Designing a minibinder against DNA polymerase III subunit chi

The target is the chi subunit of DNA polymerase III, the enzyme that copies the chromosome in Gammaproteobacteria. The binder is a 70-residue miniprotein that meets it with two helices.

Target sequence: MTRIDFYLLSDVDRVAKLRFACRLAHRAAQTGKSVNVQTANATESEELDELMWAYPPGNFLPHAVTHERTENTDVPVLISHQEPTPAEDHVLINLSVEIPAFFGRFERVAEIILDPERSIGRDRYRNYRDKGYPLFHHDLDNWEEQ

Starting binder: MSEEYKRVLARAREYLEKLEASLRELERSGEDSEETRQERERLERLYDYFEEKLERLEEKEEEEERAAAQ

Predicted structure:
Amino acid sequence: MTRIDFYLLSDVDRVAKLRFACRLAHRAAQTGKSVNVQTANATESEELDELMWAYPPGNFLPHAVTHERTENTDVPVLISHQEPTPAEDHVLINLSVEIPAFFGRFERVAEIILDPERSIGRDRYRNYRDKGYPLFHHDLDNWEEQ
Amino acid sequence: MSEEYKRVLARAREYLEKLEASLRELERSGEDSEETRQERERLERLYDYFEEKLERLEEKEEEEERAAAQ
Repeated sequence: MTRIDFYLLSDVDRVAKLRFACRLAHRAAQTGKSVNVQTANATESEELDELMWAYPPGNFLPHAVTHERTENTDVPVLISHQEPTPAEDHVLINLSVEIPAFFGRFERVAEIILDPERSIGRDRYRNYRDKGYPLFHHDLDNWEEQ
Repeated sequence: MSEEYKRVLARAREYLEKLEASLRELERSGEDSEETRQERERLERLYDYFEEKLERLEEKEEEEERAAAQ
């Protein structure tokens, strides 16, 4: 059954949210897991793609943006705002505004919630809880200077 | 450009060399199956994807170095 991890990031902005997504993807990929990052739109996908070339510093993580095509399935990290082609569905990092309908395919879902998003975060938490998914939350008040 | 970013670009070049080596291995095997053809096309698209990205990043680095020297 899919495990849900909520990461509550205090006193940081949206760019720091994207940096945190990069760290999660990097960590998961280092353990041999496939990662899909769900973004809100193509612009956010491109923004994350560029950021992942520079962050975390000093490490290359092969990654690709899949818009309406899913042909680049051999990289450890795929970034998309659409439903990914079924594969080795290990980790889904959700940066979009809704819970993706396909989330249950994945072994683990990471939700990243900023202070201004706490009401949305609570609604998502209740949604997963009411469906019976195992939930874990992590309060990160001082994880990384910006 | 930071030293760390230059290291990332160097590692990306190593990844491309690995993809190219895989393509040469497929050619050397001489196998002509649907599976081999699909694998070759997949590796070629992946190589082209990263080569294009890396070329742009390297061009941007060169422009920044030139601008900083002025």

The target site combines a nonpolar patch around Trp53, Phe60 and Pro62 with acidic Asp49 and Glu50 and a largely polar stretch from Glu68 to Val75. All structures and binding outcomes here come from computation, not experiment. Each variant is made from, and compared with, the baseline, meaning the best design so far.

What does Y5I/L9W do in the binder's first helix?

Result: Predicted binding is far weaker. In the baseline, binder Tyr5 rests on target Trp53 and Ala54, while Leu9 grazes Trp53. The variant cannot be placed reliably. A bulky tryptophan may crowd the patch, or the tyrosine ring may be missed.

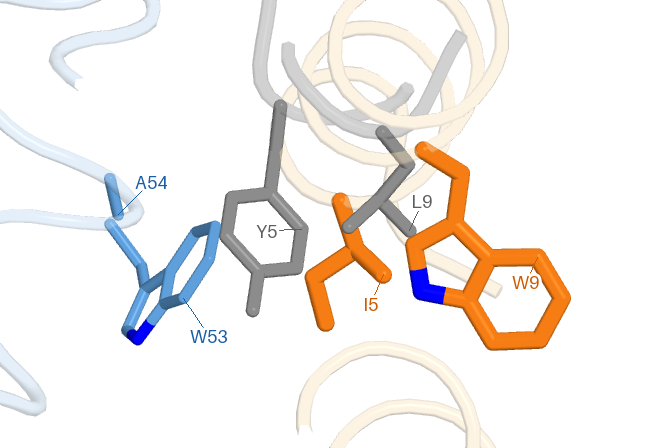
Y5I/L9W near target Trp53 and Ala54, with old side chains gray, new ones orange and target residues blue. Only one of the repeated predictions is pictured each time, with dashes for its possible hydrogen bonds; only those that persist from model to model count as bonds in the text.

How does R7N/R42K fare?

Result: It is predicted to bind worse. Binder Arg42 forms a salt bridge with target Asp74, which lysine hardly reaches, and Asn7 gives up a faint contact with target Gly58. The lost bridge is a plausible cause, though the swaps are not separated.

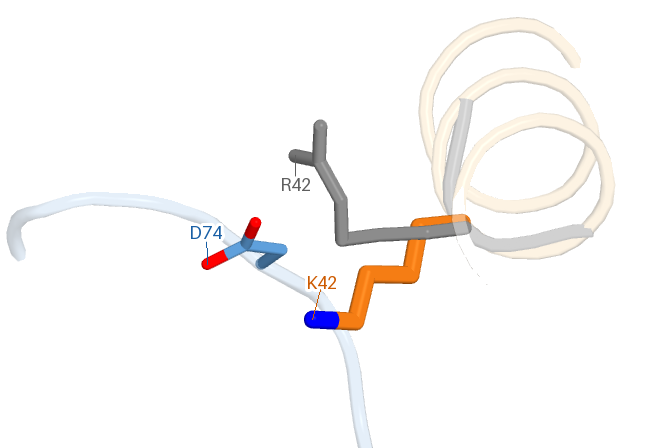
R42K beside target Asp74, with the old binder laid onto the new pose.

What happens with Y15F/F50E?

Result: This variant is predicted to bind far worse, and has no dependable pose. In the baseline, binder Tyr15 and Phe50 both lie against target Phe60 and Pro62, with Phe50 also reaching Trp53, His63 and Val75. Burying a charged glutamate there is probably costly, although removing the tyrosine hydroxyl may contribute.

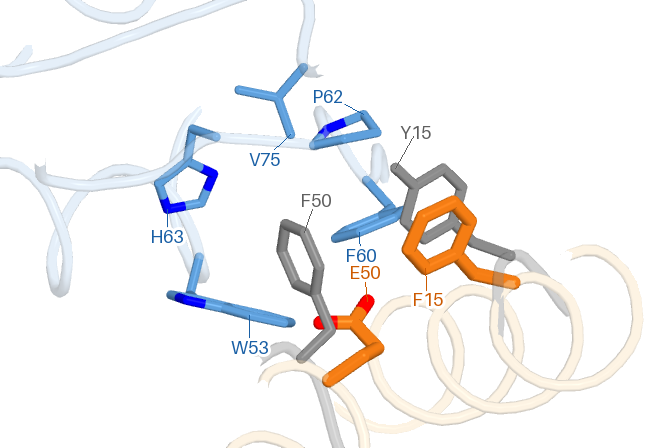
Y15F/F50E laid onto the earlier pose, with target Trp53, Phe60, Pro62, His63 and Val75.

What about L46T, in the second helix?

Result: Predicted binding is stronger, and this becomes the baseline. Binder Leu46 only skims target Asn72, Asp74 and Val75, whereas threonine hydrogen-bonds to the Asp74 backbone. A small polar side chain seems to suit this loop. Binder Leu54 also gains contact with target Trp53, and the improvement comes despite the loss of Arg42's salt bridge.

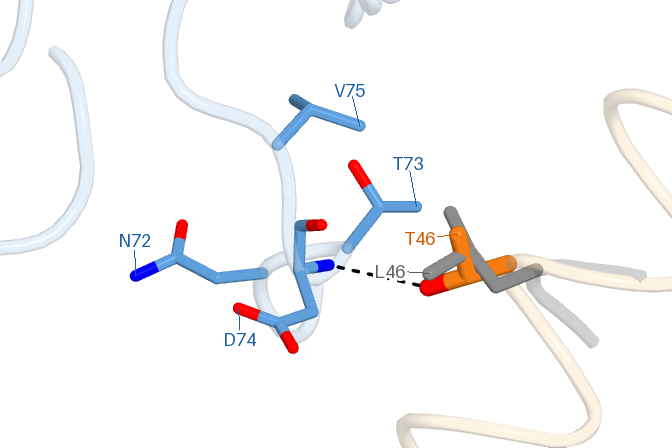
L46T beside target Asn72, Thr73, Asp74 and Val75.

How does R11Q/K53R compare?

Result: It is predicted to bind better, and both swaps are kept. Binder Arg11 hydrogen-bonds to target Asn59; glutamine instead bonds to the backbone of Gly58 and Phe60 and leans on Phe60. Binder Arg53 keeps lysine's salt bridge to target Asp49 while adding a bridge to Glu50 and contact with Trp53. Arginine's broad charged tip suits neighboring acids, but either swap could supply the gain.

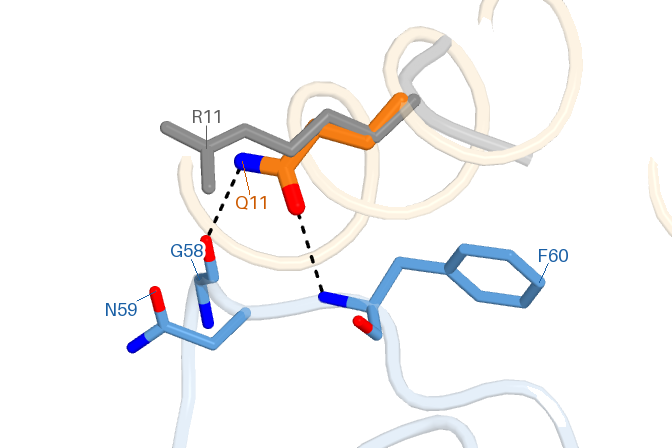
R11Q with target Gly58, Asn59 and Phe60.

What comes of Y49L/F50M, which replaces two aromatic rings?

Result: Predicted binding is stronger, so the pair joins the baseline. Binder Leu49 keeps tyrosine's contact with target Thr70 but leaves Ala64. Binder Met50 still covers target Trp53, Phe60 and Pro62, letting go of His63 and Val75. Meanwhile binder Arg42 regains its bridge to target Asp74, and Arg45 bonds to the target's Glu71 backbone. The slimmer side chains may let the helix settle against the polar stretch.

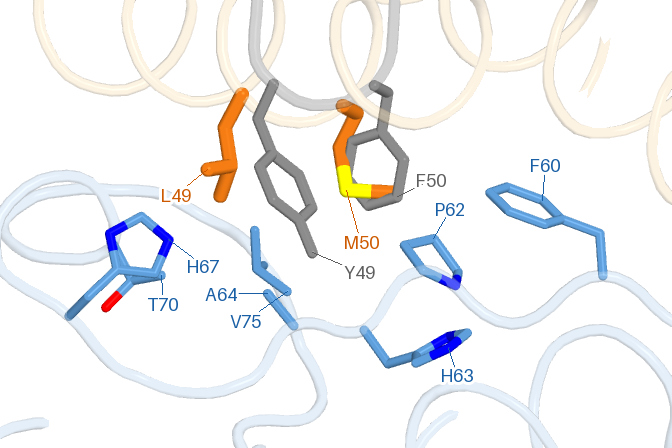
Y49L/F50M with target Phe60, Pro62, His63, Ala64, His67, Thr70 and Val75.

What is the effect of A12G?

Result: Predicted binding is about the same, and alanine stays. The methyl group of binder Ala12 sits against target Trp53 and Phe60, while glycine only brushes Phe60. Other first-helix contacts loosen, but binder Met50 reaches target Val75 and Arg53 reaches target His63 and Ala64, perhaps compensating.

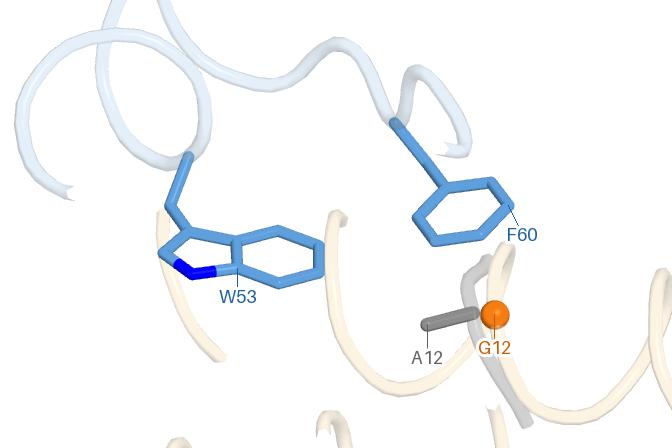
A12G beside target Trp53 and Phe60.

Where does R45Q/L57S lead?

Result: The variant is predicted to bind far worse. Binder Arg45 hydrogen-bonds to the backbone of target Glu68 and Glu71, and the shorter glutamine loses those bonds. Serine largely gives up binder Leu57's contact with target Trp53, and binder Met50 leaves that ring too. Both polar and nonpolar losses could matter.

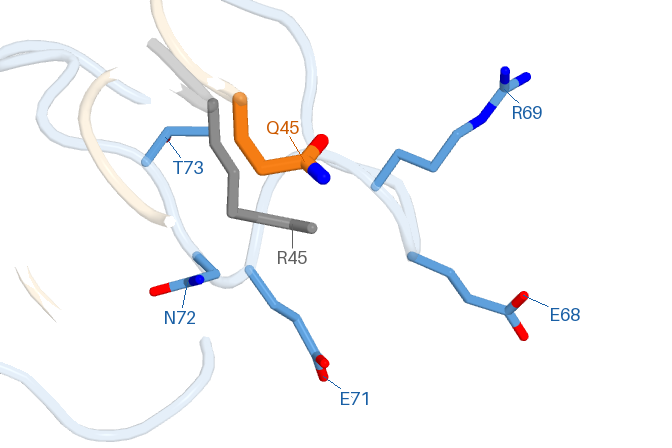
R45Q with target Glu68, Arg69, Glu71, Asn72 and Thr73.

What does D48H do?

Result: Predicted binding is essentially unchanged, and the baseline stands. Binder Asp48 only grazes target Arg69 and histidine finds no lasting partner, suggesting that this position contributes little.

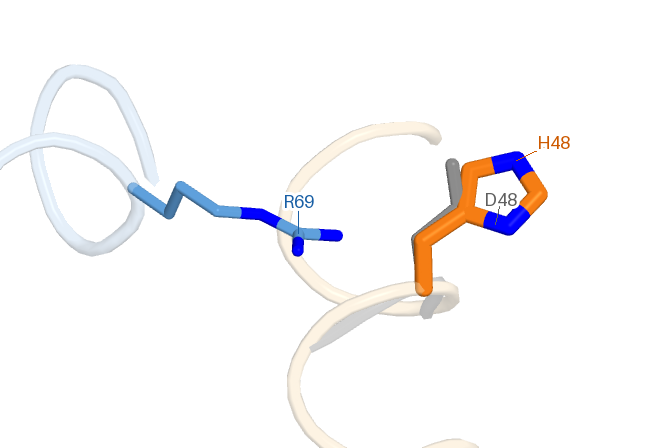
D48H near target Arg69.

How does R45I/R53M fare?

Result: Predicted binding is far weaker. Binder Ile45 still touches target Asn72 and Met53 still touches target Trp53, but the arginines' backbone hydrogen bonds and salt bridges are gone. Binder Tyr5, Val8 and Leu9 also slip off Trp53. Nonpolar contact alone appears insufficient for this pair of positions.

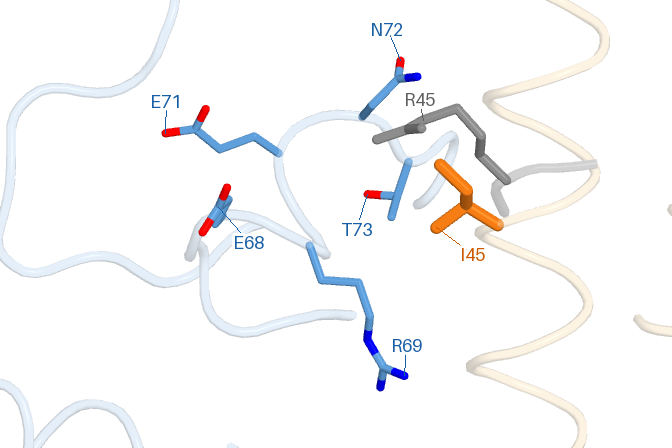
R45I with target Glu68, Arg69, Glu71, Asn72 and Thr73.

And R45M on its own?

Result: It is predicted to bind worse. Methionine lies against target Asn72 and Thr73, but its side chain cannot donate arginine's hydrogen bonds to the Glu68 and Glu71 backbone. Binder Arg42 also loses target Asp74, although Tyr15 gains a bond to that residue's backbone. This single swap suggests that Arg45's polar tip matters.

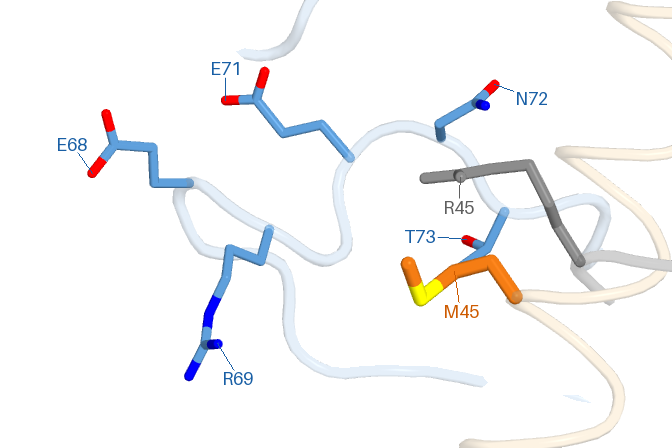
R45M with target Glu68, Arg69, Glu71, Asn72 and Thr73.

What happens with A12L?

Result: Predicted binding becomes far weaker. Leucine touches target Trp53 and Phe60, as alanine does, but binder Tyr5 and Leu9 lose Trp53, and Gln11 loses its bond to target Gly58. The extra bulk probably props the first helix away from the surface.

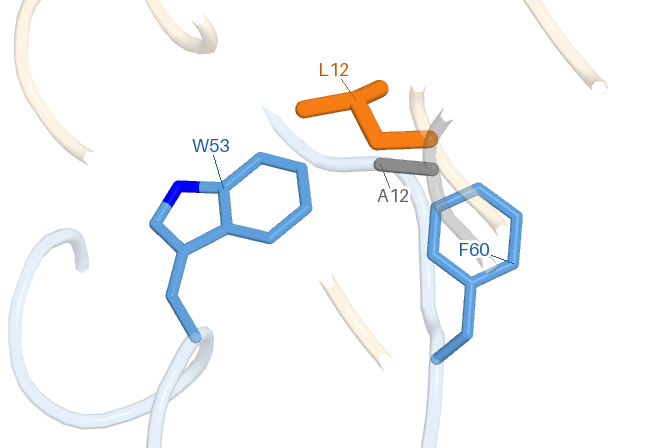
A12L beside target Trp53 and Phe60.

How does L49H/R53S compare?

Result: This pair is predicted to bind far worse. Binder His49 keeps leucine's contact with target Thr70, adds Ala64 and bonds to the His63 backbone. Binder Ser53 still touches target Trp53 but cannot form the salt bridges to Asp49 and Glu50. That loss, with looser packing by binder Tyr5 and Val8, may outweigh histidine's new contacts.

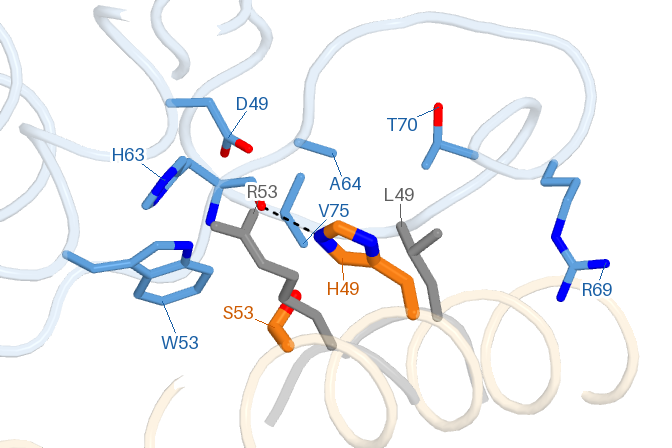
L49H/R53S with target Asp49, Trp53, His63, Ala64, Arg69, Thr70 and Val75.

What comes of R42N/T46L?

Result: Predicted binding is far weaker, and the binder's placement is uncertain. In the baseline, binder Arg42 pairs with the charge of target Asp74 while Thr46 bonds to its backbone. Asparagine has no charge and leucine no hydroxyl, so the swaps likely release this loop.

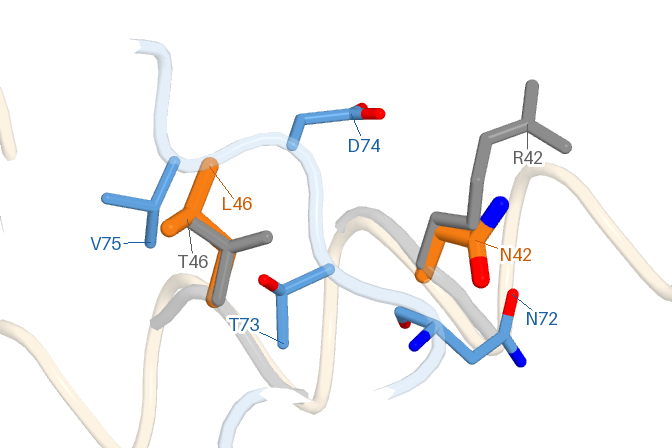
R42N/T46L laid onto the earlier pose, with target Asn72, Thr73, Asp74 and Val75.

What is the effect of Y5M/R7W?

Result: Predicted binding stays about level, and neither swap is kept. Binder Met5 loses tyrosine's packing on target Trp53 and scarcely meets Ala54. Binder Trp7 spreads over target Gly58, Asn59 and Phe60, where arginine only brushes Gly58. The gains and losses may cancel.

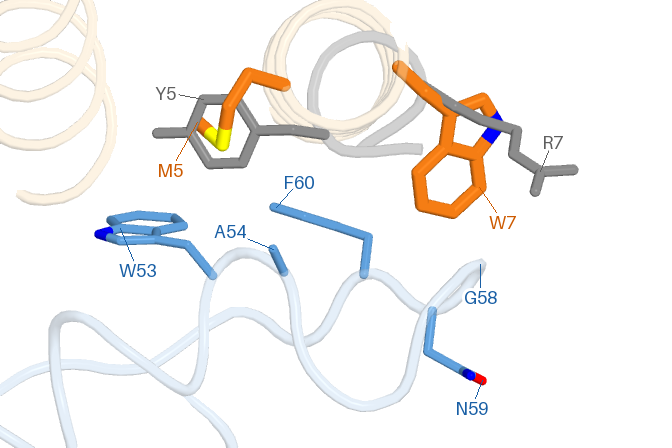
Y5M/R7W with target Trp53, Ala54, Gly58, Asn59 and Phe60.

What about A12G/E35A?

Result: It is predicted to bind about as well as the baseline, which is retained. Glycine again gives up alanine's packing on target Trp53 and Phe60, while binder Met50 and Arg53 find other contacts. Binder position 35 makes no consistent target contact with either side chain.

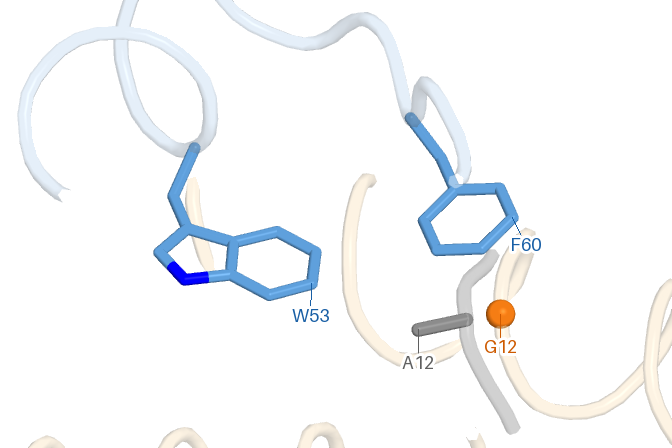
A12G near target Trp53 and Phe60.

How does A12E/E41K fare?

Result: The variant is predicted to bind far worse, with no reliable pose to inspect. Glutamate would bring bulk and charge to where binder Ala12 meets target Trp53 and Phe60, a likely mismatch. Lysine may also disrupt binder Glu41's hydrogen bond to target Asn72.

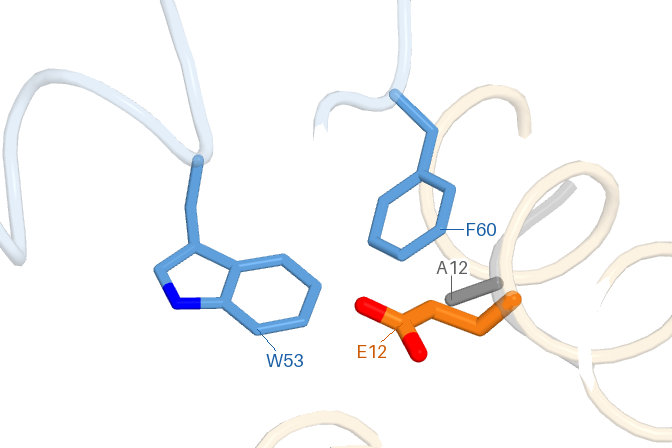
A12E laid onto the earlier pose, with target Trp53 and Phe60.

Which design comes out best? It carries R11Q/T46L's reverse at position 46 together with three nearby swaps, in full R11Q/L46T/Y49L/F50M/K53R, and is predicted to bind far better than the start.

Final binder: MSEEYKRVLAQAREYLEKLEASLRELERSGEDSEETRQERERLERTYDLMEERLERLEEKEEEEERAAAQ

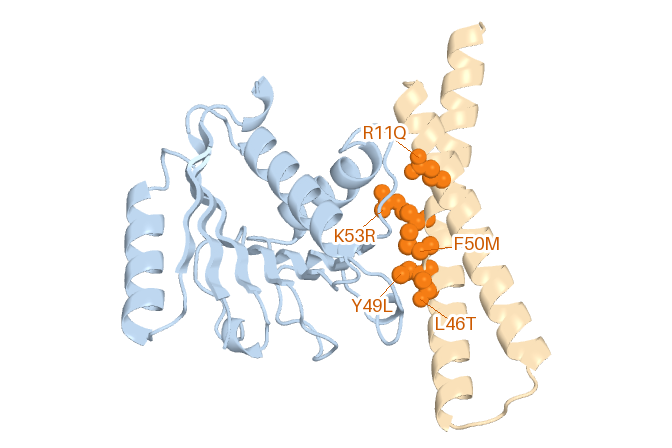
The final complex, with the target pale blue, the binder pale orange and side chains that differ from the start as orange spheres.

What does this target want from a binder? The predictions favor nonpolar cover for target Trp53, Phe60 and Pro62, supplied by binder Tyr5, Val8, Leu9, Ala12, Tyr15, Met50 and Leu57. Position 12 does best small, as alanine or glycine. Leu49 with Met50 is favored over the original aromatic pair.

Around that patch, the predictions favor matched polar groups. Binder Gln11, Arg45 and Thr46 hydrogen-bond to the target backbone, Arg42 pairs with target Asp74, and Arg53 pairs with target Asp49 and Glu50. Single swaps support Arg45 and Thr46, while the evidence for the others comes from paired swaps. Binder positions 35 and 48 appear tolerant. The changes to avoid, on these predictions, are bulk at position 12, charge against the nonpolar patch, and replacing the second helix's interface arginines with shorter or nonpolar side chains.